Mutating an antibody against an acidic site on a HicB-like antitoxin

A protein surface crowded with carboxylates poses a chemical problem for a binder. Aspartate and glutamate are well solvated, so covering them costs energy that new interactions must repay. The site here, on a HicB-like antitoxin domain-containing protein from Actinomycetes, mixes such acids with glycines and a few hydrophobic side chains. The binder is an antibody Fv, made of a VH and a VL chain.

Target sequence: MADSRTVTVPVVVERDEDGVWCAHAQLRPGLGAHGEGDTEEAALEDLREALTGLIEEFGAPRELSITVAA

Starting Fv: VH: QVQLQESGPGLVKPSQTLSLTCSFSGFSIATSKGRYGWIRQPSGKGLEWLAHIRYDDIKRYNPSLKSRLTISKDTSKNQVSLKITSVTAADTAVYFCARAEPWWYPFDSWGQGTLVTVSS VL: DIQMTQSTSSLSASVGDRVTITCRASQSIGSDLNWYQQKPGKAVKLLIYWISRLESGVPSRFSGSGSGTDYTLTISSLQQEDFATYFCQQSDVRSSTFGQGTKLEIK

Modelled complex:
Amino acid sequence: MADSRTVTVPVVVERDEDGVWCAHAQLRPGLGAHGEGDTEEAALEDLREALTGLIEEFGAPRELSITVAA
Amino acid sequence: QVQLQESGPGLVKPSQTLSLTCSFSGFSIATSKGRYGWIRQPSGKGLEWLAHIRYDDIKRYNPSLKSRLTISKDTSKNQVSLKITSVTAADTAVYFCARAEPWWYPFDSWGQGTLVTVSS
Amino acid sequence: DIQMTQSTSSLSASVGDRVTITCRASQSIGSDLNWYQQKPGKAVKLLIYWISRLESGVPSRFSGSGSGTDYTLTISSLQQEDFATYFCQQSDVRSSTFGQGTKLEIK
Repeated sequence: MADSRTVTVPVVVERDEDGVWCAHAQLRPGLGAHGEGDTEEAALEDLREALTGLIEEFGAPRELSITVAA
Repeated sequence: QVQLQESGPGLVKPSQTLSLTCSFSGFSIATSKGRYGWIRQPSGKGLEWLAHIRYDDIKRYNPSLKSRLTISKDTSKNQVSLKITSVTAADTAVYFCARAEPWWYPFDSWGQGTLVTVSS
Repeated sequence: DIQMTQSTSSLSASVGDRVTITCRASQSIGSDLNWYQQKPGKAVKLLIYWISRLESGVPSRFSGSGSGTDYTLTISSLQQEDFATYFCQQSDVRSSTFGQGTKLEIK
């Protein structure tokens, strides 16, 4: 059984002026990544791959979970 | 070892199409998740990125040159190619190909470059 | 489109000097800032990626830093083999923009 943990980041996904799906997220200010693909899902998977590389290089961000009224 | 080798015509006349090929050895573009780019350098000047193509065929072009550029890859020949239409003397430069492996990495391997001169 | 500016086109320095080369982006950029070394007759060599990470085989006297729009490459003690032209590059995997280059010459 491999050890793993989940890191959750806010993401922006949009289709750019060339018609390519682009996704962007930051682990912290000034440290982020982009992904791209033919579909929204492909761009997100692309981004996931790049963010994984950044986390391996720079460590995972610290997270605080809070619950708020809807 | 990973090697990139540019091949080009050396001399091209104005208004013609310049065709360049990058041949890869030491790895396969068919099975890699790489990004393959073309960069040029006019004599005594800086580096100008032209285009890149990803393993999954997503292509990007320098906006100032986009209408004249076509990048493609041929996985069976392990090659990436660039065409530049309607060349002028301003296109005289050393042309480099480069690889980023994986695609989100910077260009970590470069060819030695091939000089292309546009002259009557 | 993002422009990368290396305001110094040429620097003269001596072996042993501490050298700093600067690069400025026209707008804030993220972690995709890289540094390359070019010597005459040689392939371009990646030195530093993601602002400060040394590429394999690059001597530890090279370091990179910066954030936002301002970035630096530092050579802590210049060696004979470090005389070359240095380029910064912004790359967000969709495009690439290089600085004009800074030529480091023997004084």

All structures and changes in binding described here come from prediction, with nothing measured. Residues are numbered sequentially along each chain, not by an antibody scheme. Each variant is built on and compared with the baseline, the best design so far.

The first variant is VL S31T, in CDR-L1, where serine rests against target L31 and hydrogen bonds to the backbone of target G32. Predicted binding is essentially unchanged, and serine stays. Threonine still touches target L31, but a backbone-to-backbone bond with target G30 replaces the G32 bond, and VL R53 gains a bond to the backbone of target E57. The exchange appears roughly even.

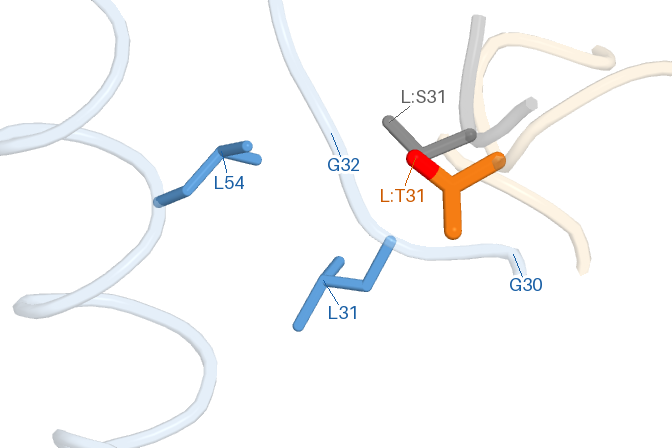
VL S31T beside target G30, L31, G32 and L54, with the old side chain in gray, the new one in orange and target residues in blue. The close-ups each come from a single predicted structure, whose polar contacts are dashed; the discussion ignores those that don't recur across predictions.

VH R60Y replaces a CDR-H2 arginine that forms salt bridges with target D16, D18 and E36 and lies against V20. The variant ranks far worse and is dropped. No reliable model of the complex emerges, but a neutral ring presumably cannot compensate for these clustered acids as arginine does.

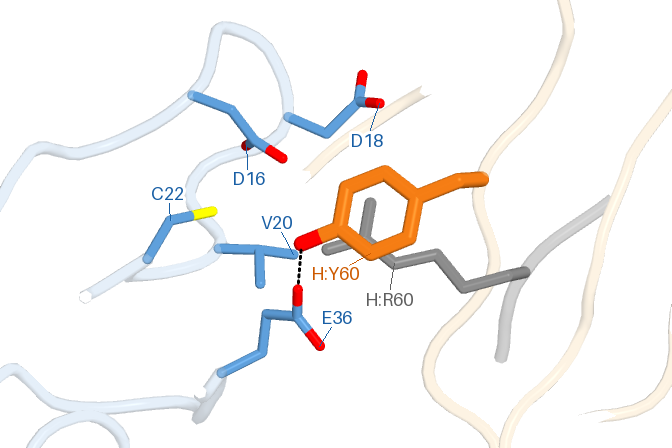
VH R60Y with target D16, D18, V20, C22 and E36.

In the same loop, VH I58D changes an isoleucine that sits against target E36. The predicted effect is strongly negative, so isoleucine remains. The Fv can no longer be placed with confidence. A likely cause is repulsion between the new carboxylate and target E36, together with lost packing.

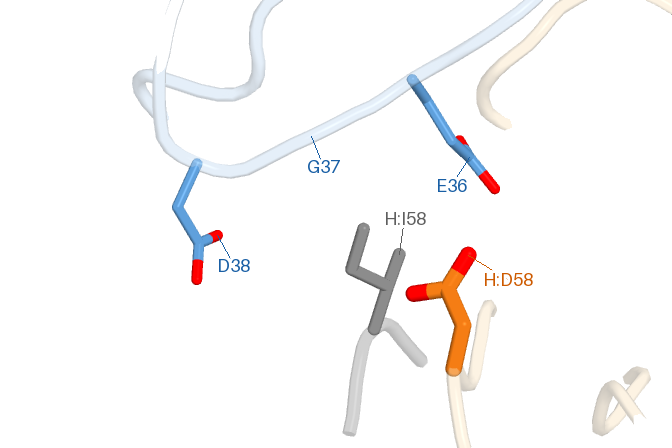
VH I58D with target E36, G37 and D38.

VH W103H alters CDR-H3, where tryptophan leans on target D46. This variant ranks better and becomes the baseline. Histidine hydrogen bonds to D46, which suggests that the carboxylate is better served by a polar partner than by a large ring that simply covers it.

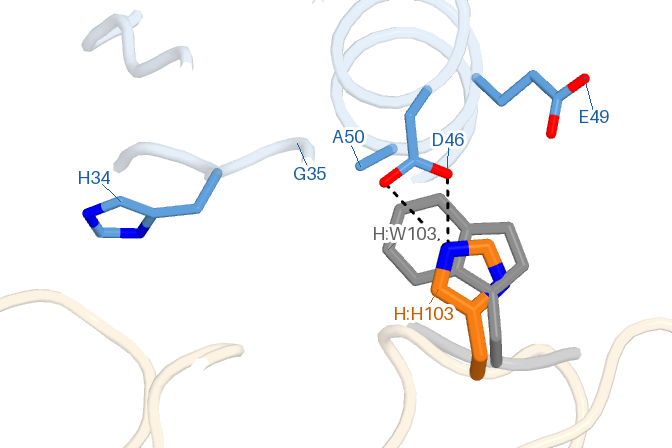
VH W103H with target H34, G35, D46, E49 and A50.

VL S31L returns to the serine that contacts target L31 and the G32 backbone. Predicted binding is improved, and the mutation is carried forward. Leucine packs against both L31 and F58 of the target. The added hydrophobic contact seems to outweigh the loss of the G32 hydrogen bond and of another between VL Y49 and target E57.

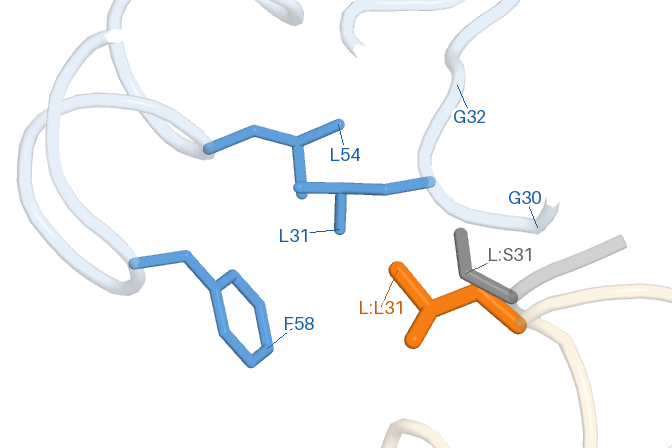
VL S31L with target G30, L31, G32, L54 and F58.

In CDR-L3, VL V93H replaces a valine lying against target H34 and E36. It is predicted to be advantageous and joins the baseline. Histidine touches the same residues, while the bond from VL Y49 to target E57 returns. A polar ring may suit these neighbors better, though the contacts do not clearly explain the gain.

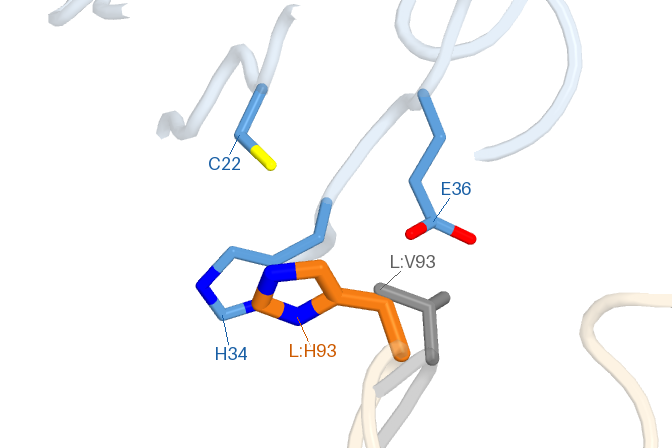
VL V93H with target C22, H34 and E36.

VL L31F enlarges the leucine now packed against target L31 and F58. The variant is predicted to bind worse, so leucine stays. Phenylalanine touches target L31 and L54, and its backbone bonds to that of target G30, but the F58 contact disappears. Shape probably matters here as well as hydrophobicity.

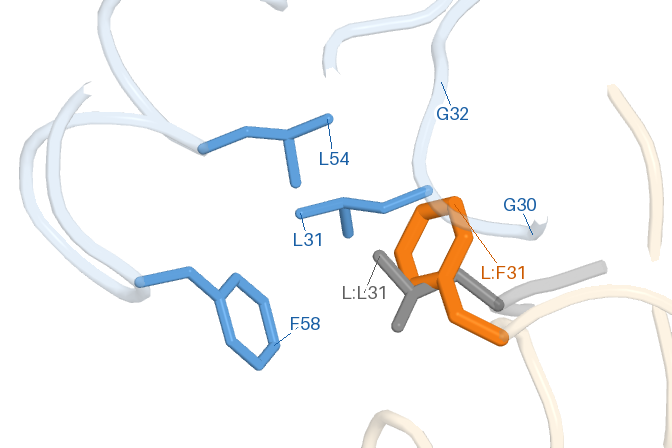
VL L31F with target G30, L31, G32, L54 and F58.

VL L31N puts a polar amide in place of that same leucine against target L31 and F58. It ranks about the same, and the baseline keeps leucine. Asparagine retains the target L31 contact and makes both the backbone-to-backbone bond with target G30 and the bond to the G32 backbone. VL H93 also reaches target C22. These interactions together may substitute for packing against F58.

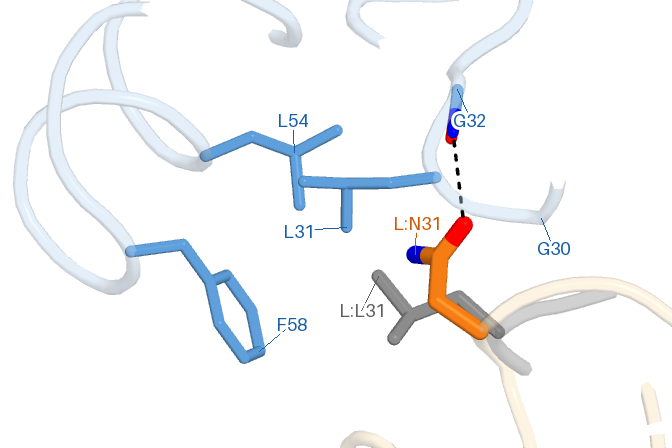
VL L31N with target G30, L31, G32, L54 and F58.

Next door, VL G30A adds a methyl group to a glycine that only grazes target G30. The mutation is predicted to be tolerated, without benefit, and is not kept. Alanine makes firmer contact with target G30, but probably buries too little surface to matter.

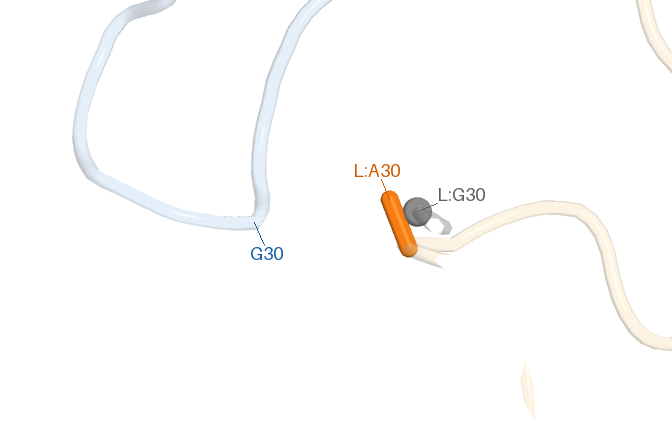
VL G30A with target G30.

VH R54Y replaces the CDR-H2 arginine that forms salt bridges with target E36 and D46. Predicted binding is greatly reduced, and arginine is retained. The modelled complex is too uncertain to show new contacts. The likely loss is a positive charge that links an acid on a target strand with one on a helix.

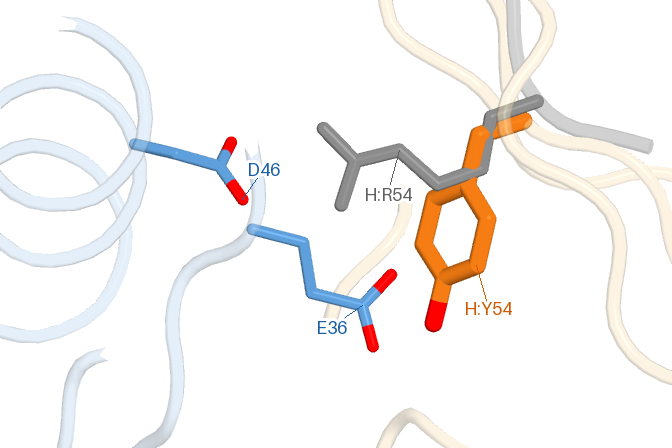
VH R54Y with target E36 and D46.

The next variant combines VH W104R, VH P106G and VL L31N. In the baseline, VH W104 rests on target E49 and A50, VH P106 has no persistent target contact, and VL L31 touches target L31 and F58. The predicted effect is positive, and all three mutations enter the baseline.

Neither VH R104 nor VH G106 contacts the target consistently, while VL N31 again touches target L31 and bonds to the G30 and G32 backbones. Elsewhere, VH R35 gains a salt bridge with target E36, VH R54 packs against that glutamate, and VH H103 bonds to the backbone of target D46. VL Y49 loses its bond to target E57. Since VL L31N alone is neutral, the CDR-H3 changes may help neighboring residues settle, but no single mutation can be credited.

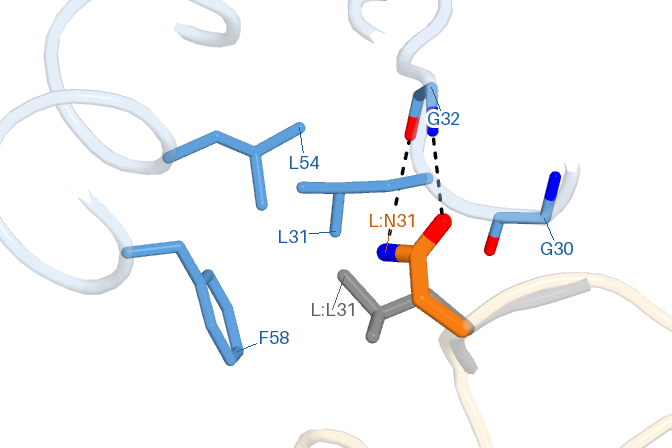
VL L31N, from the combined variant, with target G30, L31, G32, L54 and F58.

VL R53K changes a CDR-L2 arginine that packs against target E57 and F58, forms a salt bridge with E57 and bonds to its backbone. The ranking is about level, so arginine stays. Lysine keeps the packing and the salt bridge, suggesting that the lost backbone bond contributes little.

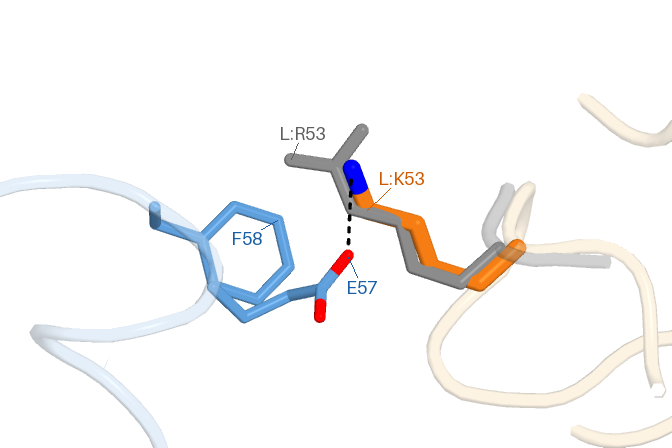
VL R53K with target E57 and F58.

Another combination joins VH I58R, VL N31G and VL R53N. Beforehand, the isoleucine touches target V20, E36 and G37, the asparagine engages target G30, L31 and G32, and the arginine holds target E57 and F58. This variant ranks far worse, and none of its mutations is kept.

VH R58 touches target E36 and G37 and forms a salt bridge with D38, but VL G31 has no lasting contact and VL N53 only brushes target G30 and F58. The Fv shifts, bringing new hydrogen bonds from VH Y105 to the target H34 backbone and from the VL G30 backbone to target Q26, and setting VL W50 against target G32. VH H103 loses its hold on target D46. The new contacts apparently fail to repay the old ones, although the damage cannot be assigned to one mutation.

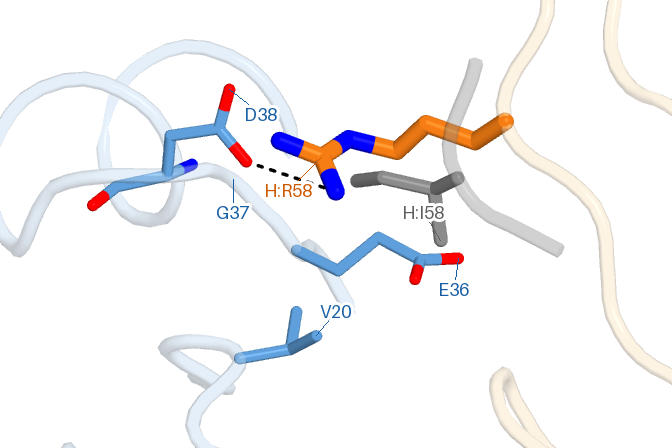
VH I58R, from the combined variant, with target V20, E36, G37 and D38.

VL R94D reverses the charge of a CDR-L3 arginine that forms salt bridges with target D16, E17 and D18. Predicted binding is about unchanged, and the baseline stands. Aspartate makes no stable target contact, so the contacts do not explain this tolerance. Perhaps these salt bridges to a loop gain little over solvation by water.

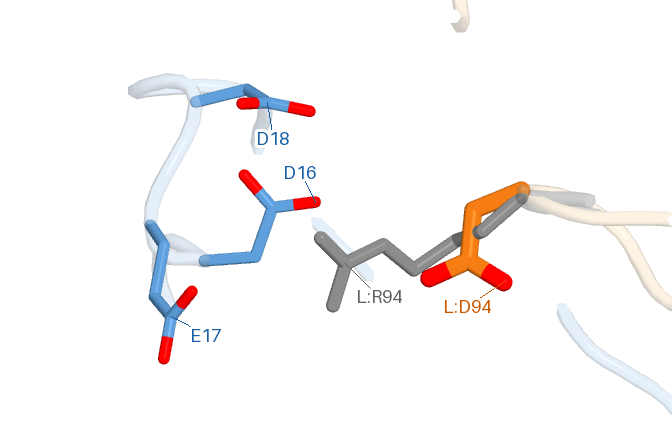
VL R94D with target D16, E17 and D18.

VH R54H revisits the arginine that pairs with target E36 and D46 and now also packs against E36. The mutation is predicted to be damaging and is discarded. Histidine scarcely reaches either acid, and VL N31 loses its backbone bond with target G30. As with tyrosine, a ring seems unable to supply arginine's combination of reach and charge.

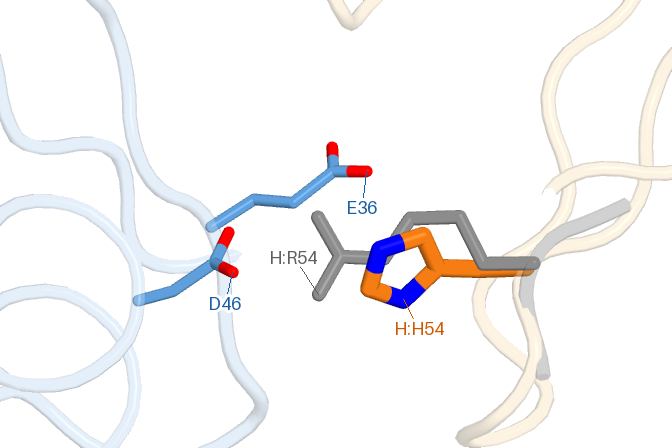
VH R54H with target E36 and D46.

VH I58H replaces the isoleucine lying against target V20, E36 and G37. It ranks worse, leaving the baseline as it is. Histidine keeps the E36 and G37 contacts and hydrogen bonds to target D38, but loses V20. Taken with the aspartate and arginine variants, this suggests that aliphatic packing is worth more here than an added polar interaction.

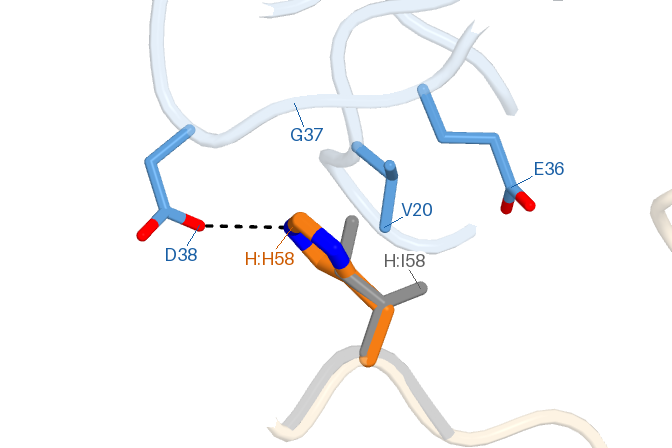
VH I58H with target V20, E36, G37 and D38.

The best design overall carries VH W103H, W104R and P106G with VL S31N and V93H. It ranks far better than the starting Fv, and its interface is predicted with confidence.

Final Fv: VH: QVQLQESGPGLVKPSQTLSLTCSFSGFSIATSKGRYGWIRQPSGKGLEWLAHIRYDDIKRYNPSLKSRLTISKDTSKNQVSLKITSVTAADTAVYFCARAEPHRYGFDSWGQGTLVTVSS VL: DIQMTQSTSSLSASVGDRVTITCRASQSIGNDLNWYQQKPGKAVKLLIYWISRLESGVPSRFSGSGSGTDYTLTISSLQQEDFATYFCQQSDHRSSTFGQGTKLEIK

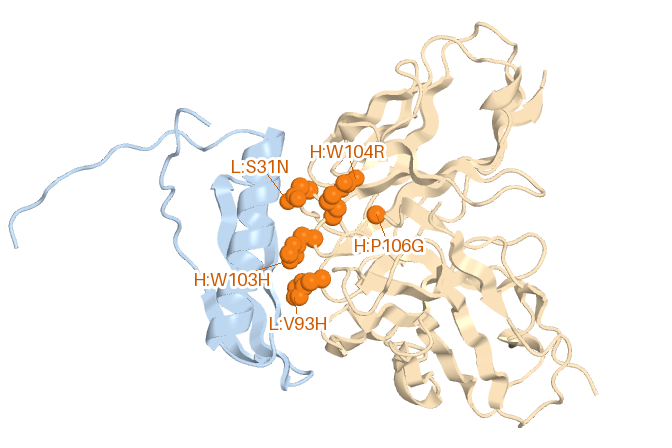
The whole final complex, with the target in pale blue, the binder in pale orange and side chains that differ from the start as orange spheres.

Against this target, the predictions favor long, positive side chains at VH 54 and VH 60, where arginines meet target D16, D18, E36 and D46, with an aliphatic residue at VH 58 beside them. VH K33, R35 and K66 add modelled salt bridges, and VL W50 covers target L54, E57 and F58, though none of these is varied. Histidine is preferred to tryptophan at VH 103, where it bonds to target D46, and to valine at VL 93. Arginine at VH 104 and glycine at VH 106 are supported only as part of a combination.

At VL 31, the predictions favor either leucine reaching target F58 or asparagine bonding to the target backbone, while VL 53 accepts arginine or lysine against target E57. They argue against tyrosine or histidine at VH 54, tyrosine at VH 60, acidic or polar replacements at VH 58, and phenylalanine at VL 31. Positive charge is not equally valuable everywhere on this acidic site: predicted binding depends heavily on the CDR-H2 arginines, yet tolerates a charge reversal at VL 94.